Design review of a minibinder against a DUF262 domain-containing protein

The target is a DUF262 domain-containing protein from Pseudomonadota, possibly a single domain of it.

Target sequence: MQSELKSLSKIFSEVIFRIPDYQRGYSWEEKHLKDFWNDIEQLPKGKSHYTGVLTLEPVTQESYQRWDDDIWIIEAKRYSPMYVVDGQQRLTTAVILLQAVLDKVSDGDQLNYTEKDDIRRKYICEVKGRGISRSYIFGYEKDNPSYEFLKQKIFGDESVNHSLYEETIYTKNLLAAKTFFQIN

Starting binder sequence: GREELLRLARLLTTDNEEYIRKASDAAEGMSDEEKAAFYKKYVKENPPEDPDQPQMLFFVIVPN

Folding the sequences together gives this model.
């Protein structure tokens, strides 16, 4: 894999992302969020935004064979499982912004000839069949408490009833980012 | 408002294959390290020809 320039759309082409356990959790706070938002809001007409470097590592079968919920999308649909080795803060922030945008977009809105549900399946959560099996496109390694929080509180998954999960500075930061984008 | 919401949605979901191809062509022959610095500069200095095209978020993807 060579160094490549990619849009967010191309980054999410048949890939499943997991932040590995050795990474710190989501650590951006209000200052970082304001800087990110200002860069996007003040972006001159016709210009695109260079967000940063994203370092990825393919996940071996020995690692992903334990991902019971995701095997189907990796093996049957041939999605590429990737660890996010560097750039996780910026990538997570972009995904949270997208979710906040999706929360506000109406089901009938046309977004570059793409419907809201198509965007959700590409960037957030793909489903098998009638929604019985779900694979989140972006997340954490299986037992990370940030992952359950992300699913429930950020992505709005009501199918997982975890009323008690470990509240950490990282889960508070995830919620603060979602709230920040909901308000702005 | 609604106009800003749609701009954000397009920013996050748009791809421009021609723009990326031209950037990749301009980087031909560079090492991976050179490409990362080059692409950062390229995006800042080379807007798309059509200013009405939706804006994009770019990353430079590097292997570990």
């Amino acid at each position: 894999m060579q160094s490549e320039l990619k849009s967010l759309s191309k980054i999410f082409s048949e890939v499943i992302f997991r932040i590995p356990d050795y990474q710190r959790g989501y650590s951006w706070e209000e200052k970082h969020l304001k800087d990110f938002w200002n860069d996007i809001e003040q972006l001159p007409k016709g210009k695109s935004h260079y967000t940063g470097v994203l370092t990825l590592e393919p996940v071996t079968q020995e690692s992903y064979q334990r991902w019971d919920d995701d095997i189907w999308i990796i093996e049957a649909k041939r999605y590429s499982p990737m660890y996010v080795v560097d750039g996780q803060q910026r990538l997570t922030t972009a995904v949270i912004l997208l979710q906040a945008v999706l929360d506000k977009v109406s089901d009938g809105d046309q977004l570059n000839y793409t419907e809201k549900d198509d965007i959700r399946r590409k960037y957030i959560c793909e489903v098998k069949g009638r929604g019985i099996s779900r694979s989140y496109i972006f997340g954490y390694e299986k037992d990370n408490p940030s992952y359950e929080f992300l699913k429930q509180k950020i992505f709005g998954d009501e199918s997982v009833n975890h009323s008690l999960y470990e509240e950490t500075i990282y889960t508070k930061n995830l919620l603060a980012a979602k709230t920040f984008f909901q308000i702005n | 408002g609604r106009e800003e919401l749609l701009r954000l949605a397009r920013l996050l979901t748009t791809d421009n294959e021609e723009y990326i191809r031209k950037a990749s062509d301009a980087a031909e022959g560079m090492s991976d390290e050179e490409k990362a610095a080059f692409y950062k500069k390229y995006v800042k200095e080379n807007p798309p020809e059509d200013p009405d095209q939706p804006q994009m978020l770019f990353f430079v993807i590097v292997p570990n």

All structures here are modeled, and every statement about binding is a prediction drawn from those models, not a measurement.

The first design makes Arg10→Ile + Thr13→Val in the binder's first helix, and predicted binding is reduced. Position 10 moves from target Asn112 to Leu111. Val13 keeps threonine's contacts with target Ile119 and Tyr123, but the backbone of binder Leu12 loses its hydrogen bond to that tyrosine. Polar groups may suit this patch, though neither change is tested alone. The starting sequence remains the template, the best design so far, on which the next is built.

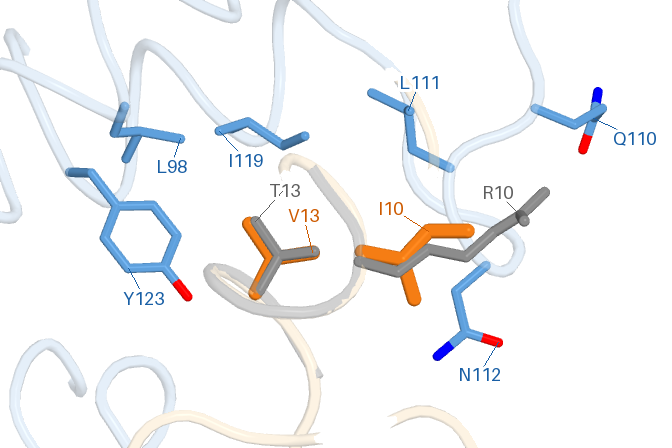
Arg10→Ile + Thr13→Val near target Leu111, Asn112, Ile119 and Tyr123, with old side chains gray, new ones orange and target residues blue. Throughout, dashed lines are the polar contacts of just the one model drawn; a bond that most other predictions lack is treated as absent in the text.

Thr14→Ser, in the loop after that helix, improves predicted binding. Threonine hydrogen-bonds to target Asn112, whereas serine in this model only grazes target Ser7 and Ser9. Removing the methyl group may let the loop settle differently, but the local contacts do not explain the gain. Ser14 enters the template.

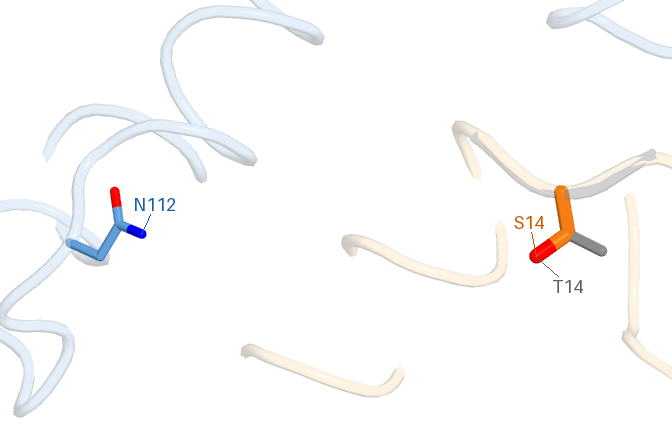
Thr14→Ser beside target Asn112.

With Arg7→Lys in the first helix, predicted binding is essentially unchanged. Arginine donates a hydrogen bond to the backbone of target Ile40, while lysine finds no lasting partner, so that bond appears dispensable. The template keeps Arg7.

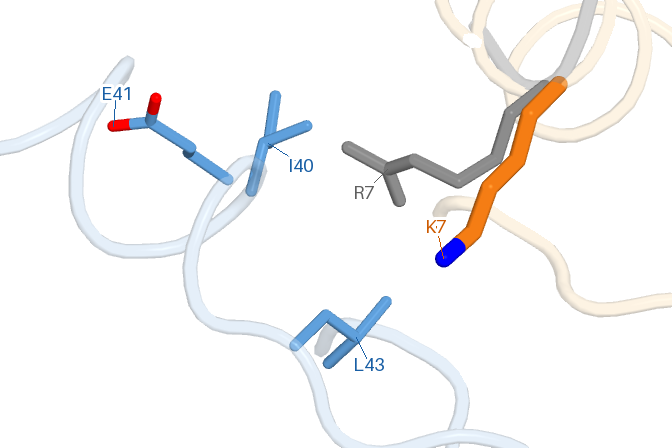
Arg7→Lys near target Ile40, Glu41 and Leu43.

Ala36→Ile + Asn64→Phe leaves predicted binding about level. In the third helix, Ile36 remains at the fringe of target Tyr50. At the C-terminus, Phe64 loses asparagine's hydrogen bond to target Glu57 but retains the backbone pairing with target Leu56 and the contacts with Thr55, Glu57 and Val85. Neither change is kept.

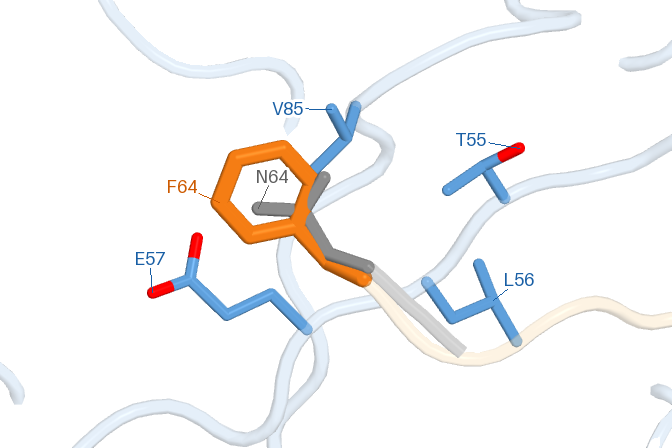
Asn64→Phe among target Thr55, Leu56, Glu57 and Val85.

Predicted binding also holds steady with Gln55→Phe, in the loop before the binder's strand. Glutamine's hydrogen bonds to the backbone of target Pro44 and Lys47 give way to contacts with target Ser7 and Ser48 and main-chain bonds to Ser48 and His49. The exchange seems roughly even, and Gln55 stays.

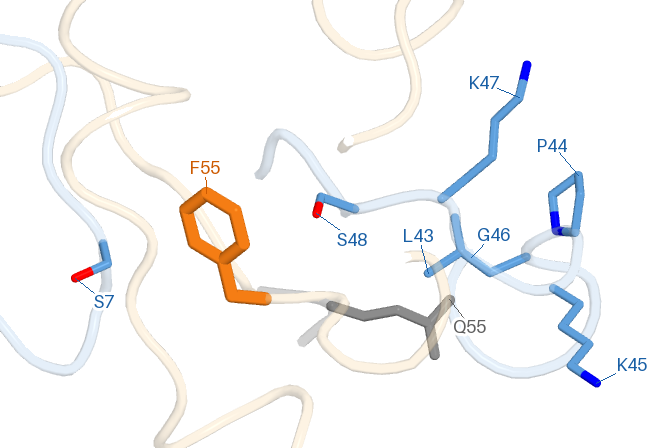
Gln55→Phe with target Ser7, Pro44, Lys47 and Ser48.

Leu11→Val in the first helix makes no appreciable difference to predicted binding. Leucine rests against target Ile40, while the shorter valine scarcely reaches it or Leu43. Close packing here appears to contribute little, and the template is left as it is.

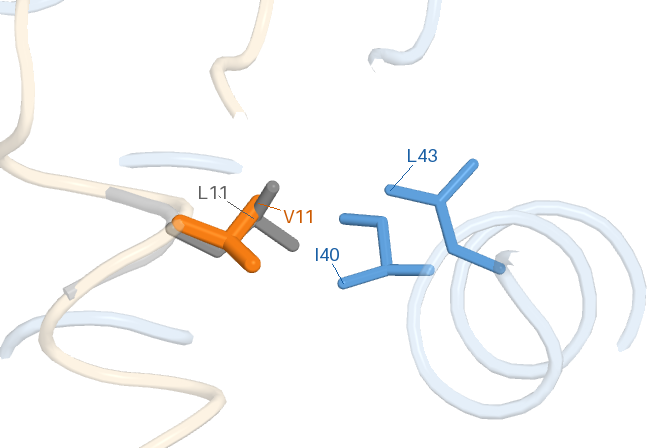
Leu11→Val opposite target Ile40 and Leu43.

Predicted binding is improved by Leu6→Glu, also in the first helix. Leucine has no consistent partner, but glutamate lies against target Leu111 and hydrogen-bonds to the backbone of Asn112. Binder Arg2 also gains a bond to the backbone of target Gln110. A carboxylate can accept a hydrogen bond from an exposed backbone amide, which plausibly ties the helix to this target loop. Glu6 is carried forward.

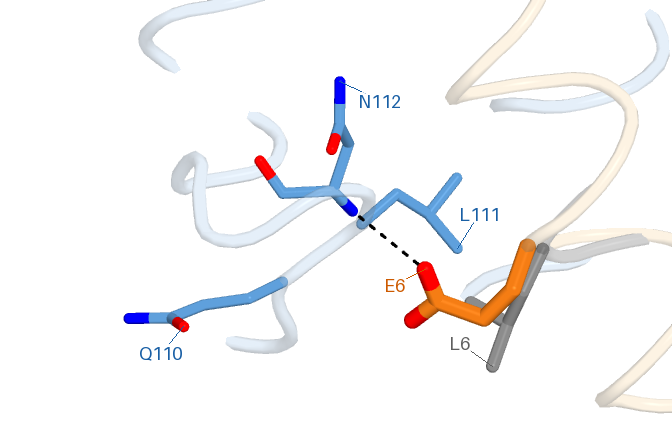
Leu6→Glu alongside target Gln110, Leu111 and Asn112.

Leu57→Thr, at the start of the binder's strand, reduces predicted binding. The backbone pairing with target Leu8 survives, but the side-chain contacts with target Ile40 and His49 disappear. Farther along, binder Val62 loses its pairing with target Leu56. Threonine is probably too short and polar for this site, and Leu57 is retained.

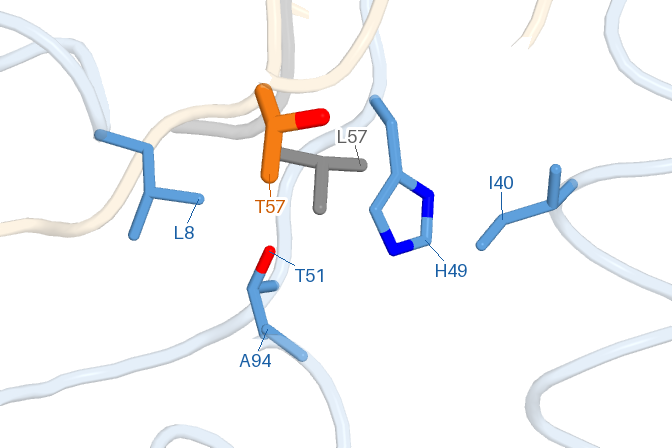
Leu57→Thr near target Leu8, Ile40 and His49.

At the end of the first helix, Thr13→Ala also reduces predicted binding. In the current template, threonine hydrogen-bonds to target Asn112 and touches Tyr123. Alanine still touches the tyrosine and gains a backbone bond to target Ser9, but has no hydroxyl to offer Asn112. That loss is a likely cause, and would also fit the earlier design containing Val13. Thr13 stays.

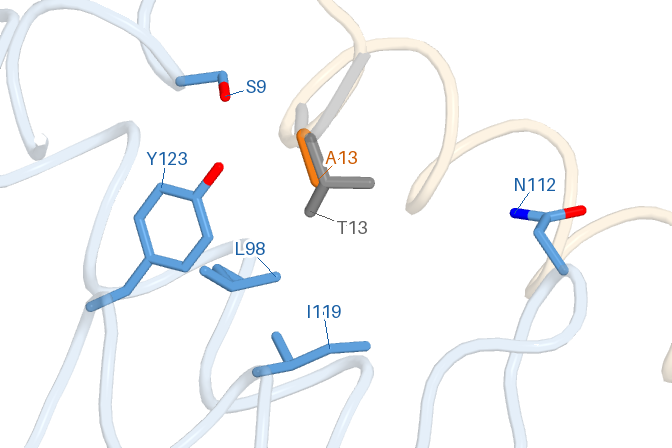
Thr13→Ala with target Ser9, Asn112 and Tyr123.

Ile20→Leu, in the second helix, leaves predicted binding unchanged. Isoleucine only skims target Leu5 and Ser7, and leucine meets Leu5 more fully. The extra hydrophobic contact brings no evident benefit, so the change is dropped.

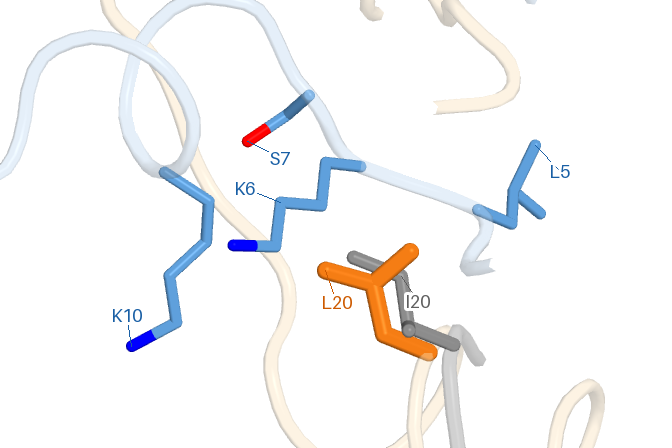
Ile20→Leu near target Leu5, Lys6 and Ser7.

With Gln55→Glu, predicted binding is reduced. The residue stays against target Gly46 and Lys47, but its hydrogen bonding moves from the backbone of Pro44 and Lys47 to that of Gly46. Binder Leu57 also loses touch with target Ile40. Since phenylalanine is tolerated here, the added negative charge is a likelier cause than the missing amide. The template retains Gln55.

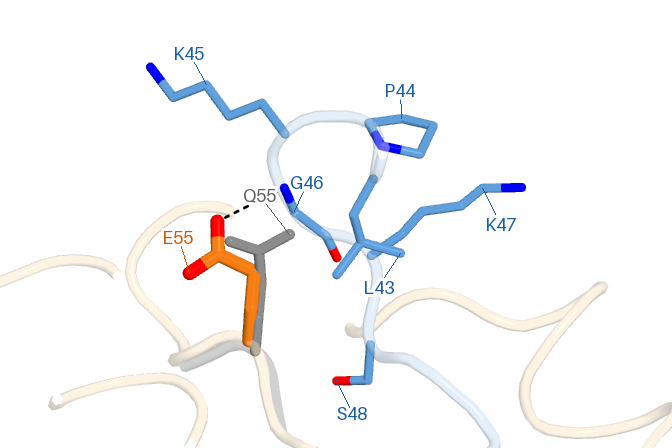
Gln55→Glu beside target Pro44, Gly46 and Lys47.

Leu11→Trp + Pro51→Val is neutral for predicted binding. Tryptophan keeps the contact with target Ile40, reaches Leu43 and hydrogen-bonds to the backbone of Lys47. Binder loop position 51 remains peripheral, near target Gly46. Elsewhere, binder Asp32 loses hydrogen bonds to target Ser3, so gains and losses may cancel. Neither change is adopted.

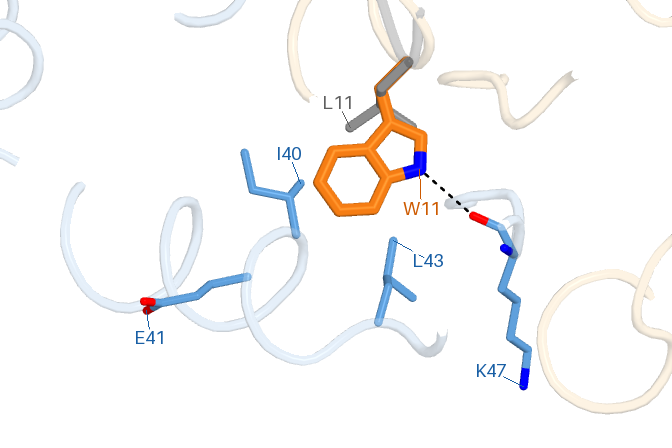
Leu11→Trp with target Ile40, Leu43 and Lys47.

Predicted binding stays about the same with Lys35→His in the third helix. Lysine hydrogen-bonds to target Gln2 and leans on Ser3, while histidine makes no persistent contact. These interactions near the target's N-terminus appear to matter little. Lys35 remains.

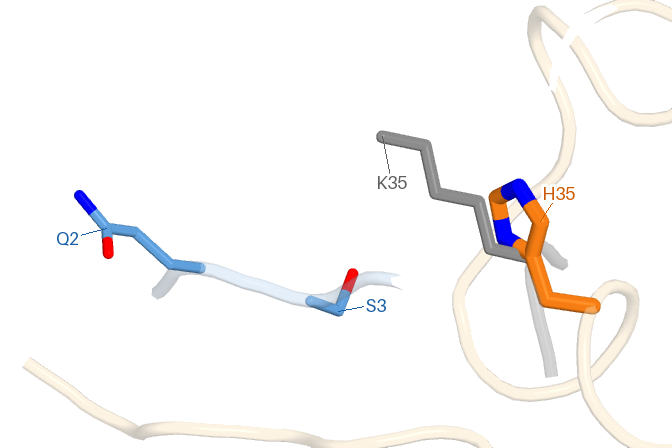
Lys35→His near target Gln2 and Ser3.

Arg10→Tyr + Ile61→Val reduces predicted binding. Tyr10 still meets target Asn112, and in the strand Val61 keeps the pairing with target Glu4 and the contacts with Lys6, Ile11, Leu54 and Leu56. However, the side chains of binder Glu6, Thr13 and Ser14 lose the hydrogen bonds they make to target Asn112 in the template. The aromatic ring may disturb that network, or valine may fill its site less well; this design cannot separate the two. Both changes are discarded.

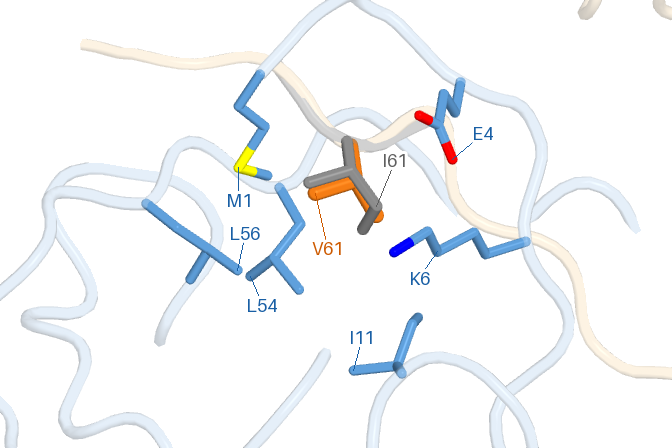
Ile61→Val among target Glu4, Lys6, Ile11, Leu54 and Leu56.

Met56→Ile + Pro63→Asn, at opposite ends of the strand, improves predicted binding. Met56 touches target Ser7 and bonds through its backbone to Ser48 and His49, whereas Ile56 pairs with target Leu8 and nestles against Leu8 and His49. Pro63 touches target Met1, whereas Asn63 pairs with the backbone of target Leu56.

The modeled strand has slid by one residue: Ile56 takes over the former role of binder Leu57, Phe58 that of Phe59, and Val60 that of Ile61. Isoleucine favors extended structure, and replacing proline supplies a backbone NH, so either change could encourage the new register. Both enter the template.

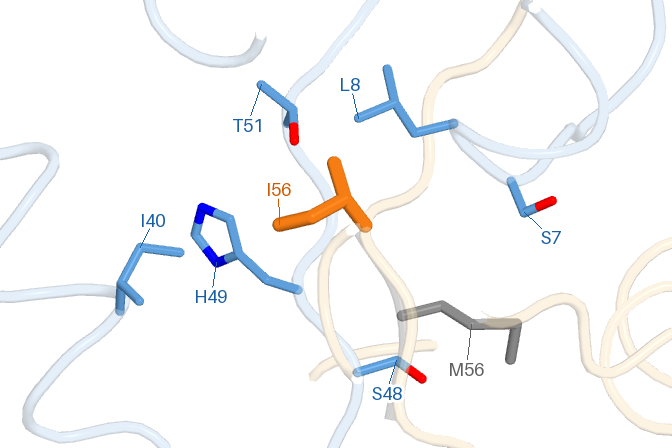
Met56→Ile near target Ser7, Leu8, Ser48 and His49.

Glu6→Trp leaves predicted binding effectively unchanged. Tryptophan gives up the hydrogen bond to the backbone of target Asn112 but spreads across Leu111, Asn112 and Tyr113. Broader contact may compensate for the lost bond, suggesting that this target loop can be engaged in either way. Glu6 is kept.

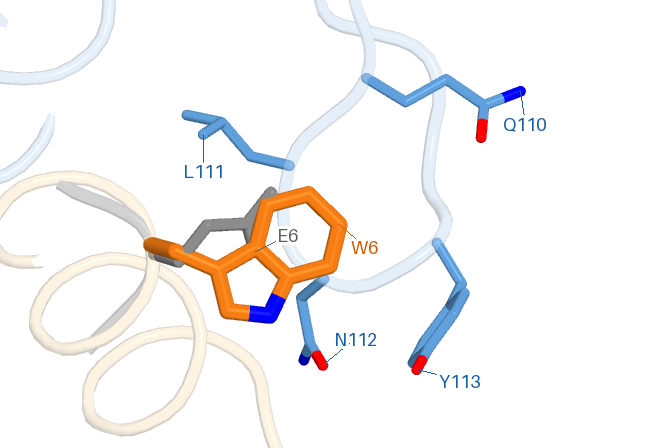
Glu6→Trp alongside target Leu111, Asn112 and Tyr113.

The best design overall carries Leu6→Glu + Thr14→Ser + Met56→Ile + Pro63→Asn. Its predicted binding is greatly improved over the start, and its interface is modeled with confidence.

Final binder sequence: GREELERLARLLTSDNEEYIRKASDAAEGMSDEEKAAFYKKYVKENPPEDPDQPQILFFVIVNN

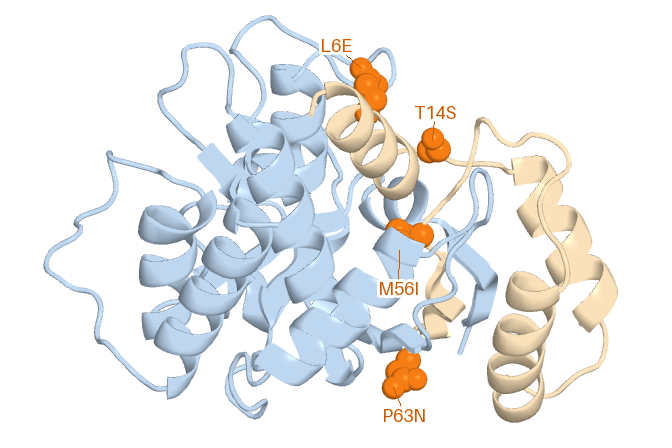
The whole final complex, with the target pale blue, the binder pale orange and side chains that differ from the start as orange spheres.

The predictions favor a binder that lays a strand between two target segments, Gln2 to Leu8 and His49 to Leu56, pairing with both backbones. In the final register, binder positions 56 to 62 are all hydrophobic. Phe58 sits among target Ile11, Leu54 and Leu91, and Val60 meets target Ile11, Leu54 and Leu56. Binder Ile56 and Asn63 are favored as a pair at the strand's ends.

The first helix supplies the other main surface, with binder Leu5, Leu8 and Leu12 covering target Trp37, Leu97, Leu98 and Val101. Around target Asn112, the predictions favor binder Thr13, Ser14 and a side chain at position 6 that reaches the loop, either glutamate or tryptophan. Salt bridges from binder Arg2 to target Asp109 and from binder Glu17 to target Lys10 are present but untested.

The changes tried at binder positions 7, 11, 20, 35, 36, 51 and 64 make little predicted difference. The models disfavor a short polar residue in the strand site facing target Ile40 and His49, glutamate at binder position 55 (both tested before the register shift), and loss of the hydroxyl at position 13. Replacing binder Arg10 also warrants caution: both designs that do so have reduced predicted binding, although each carries a second change.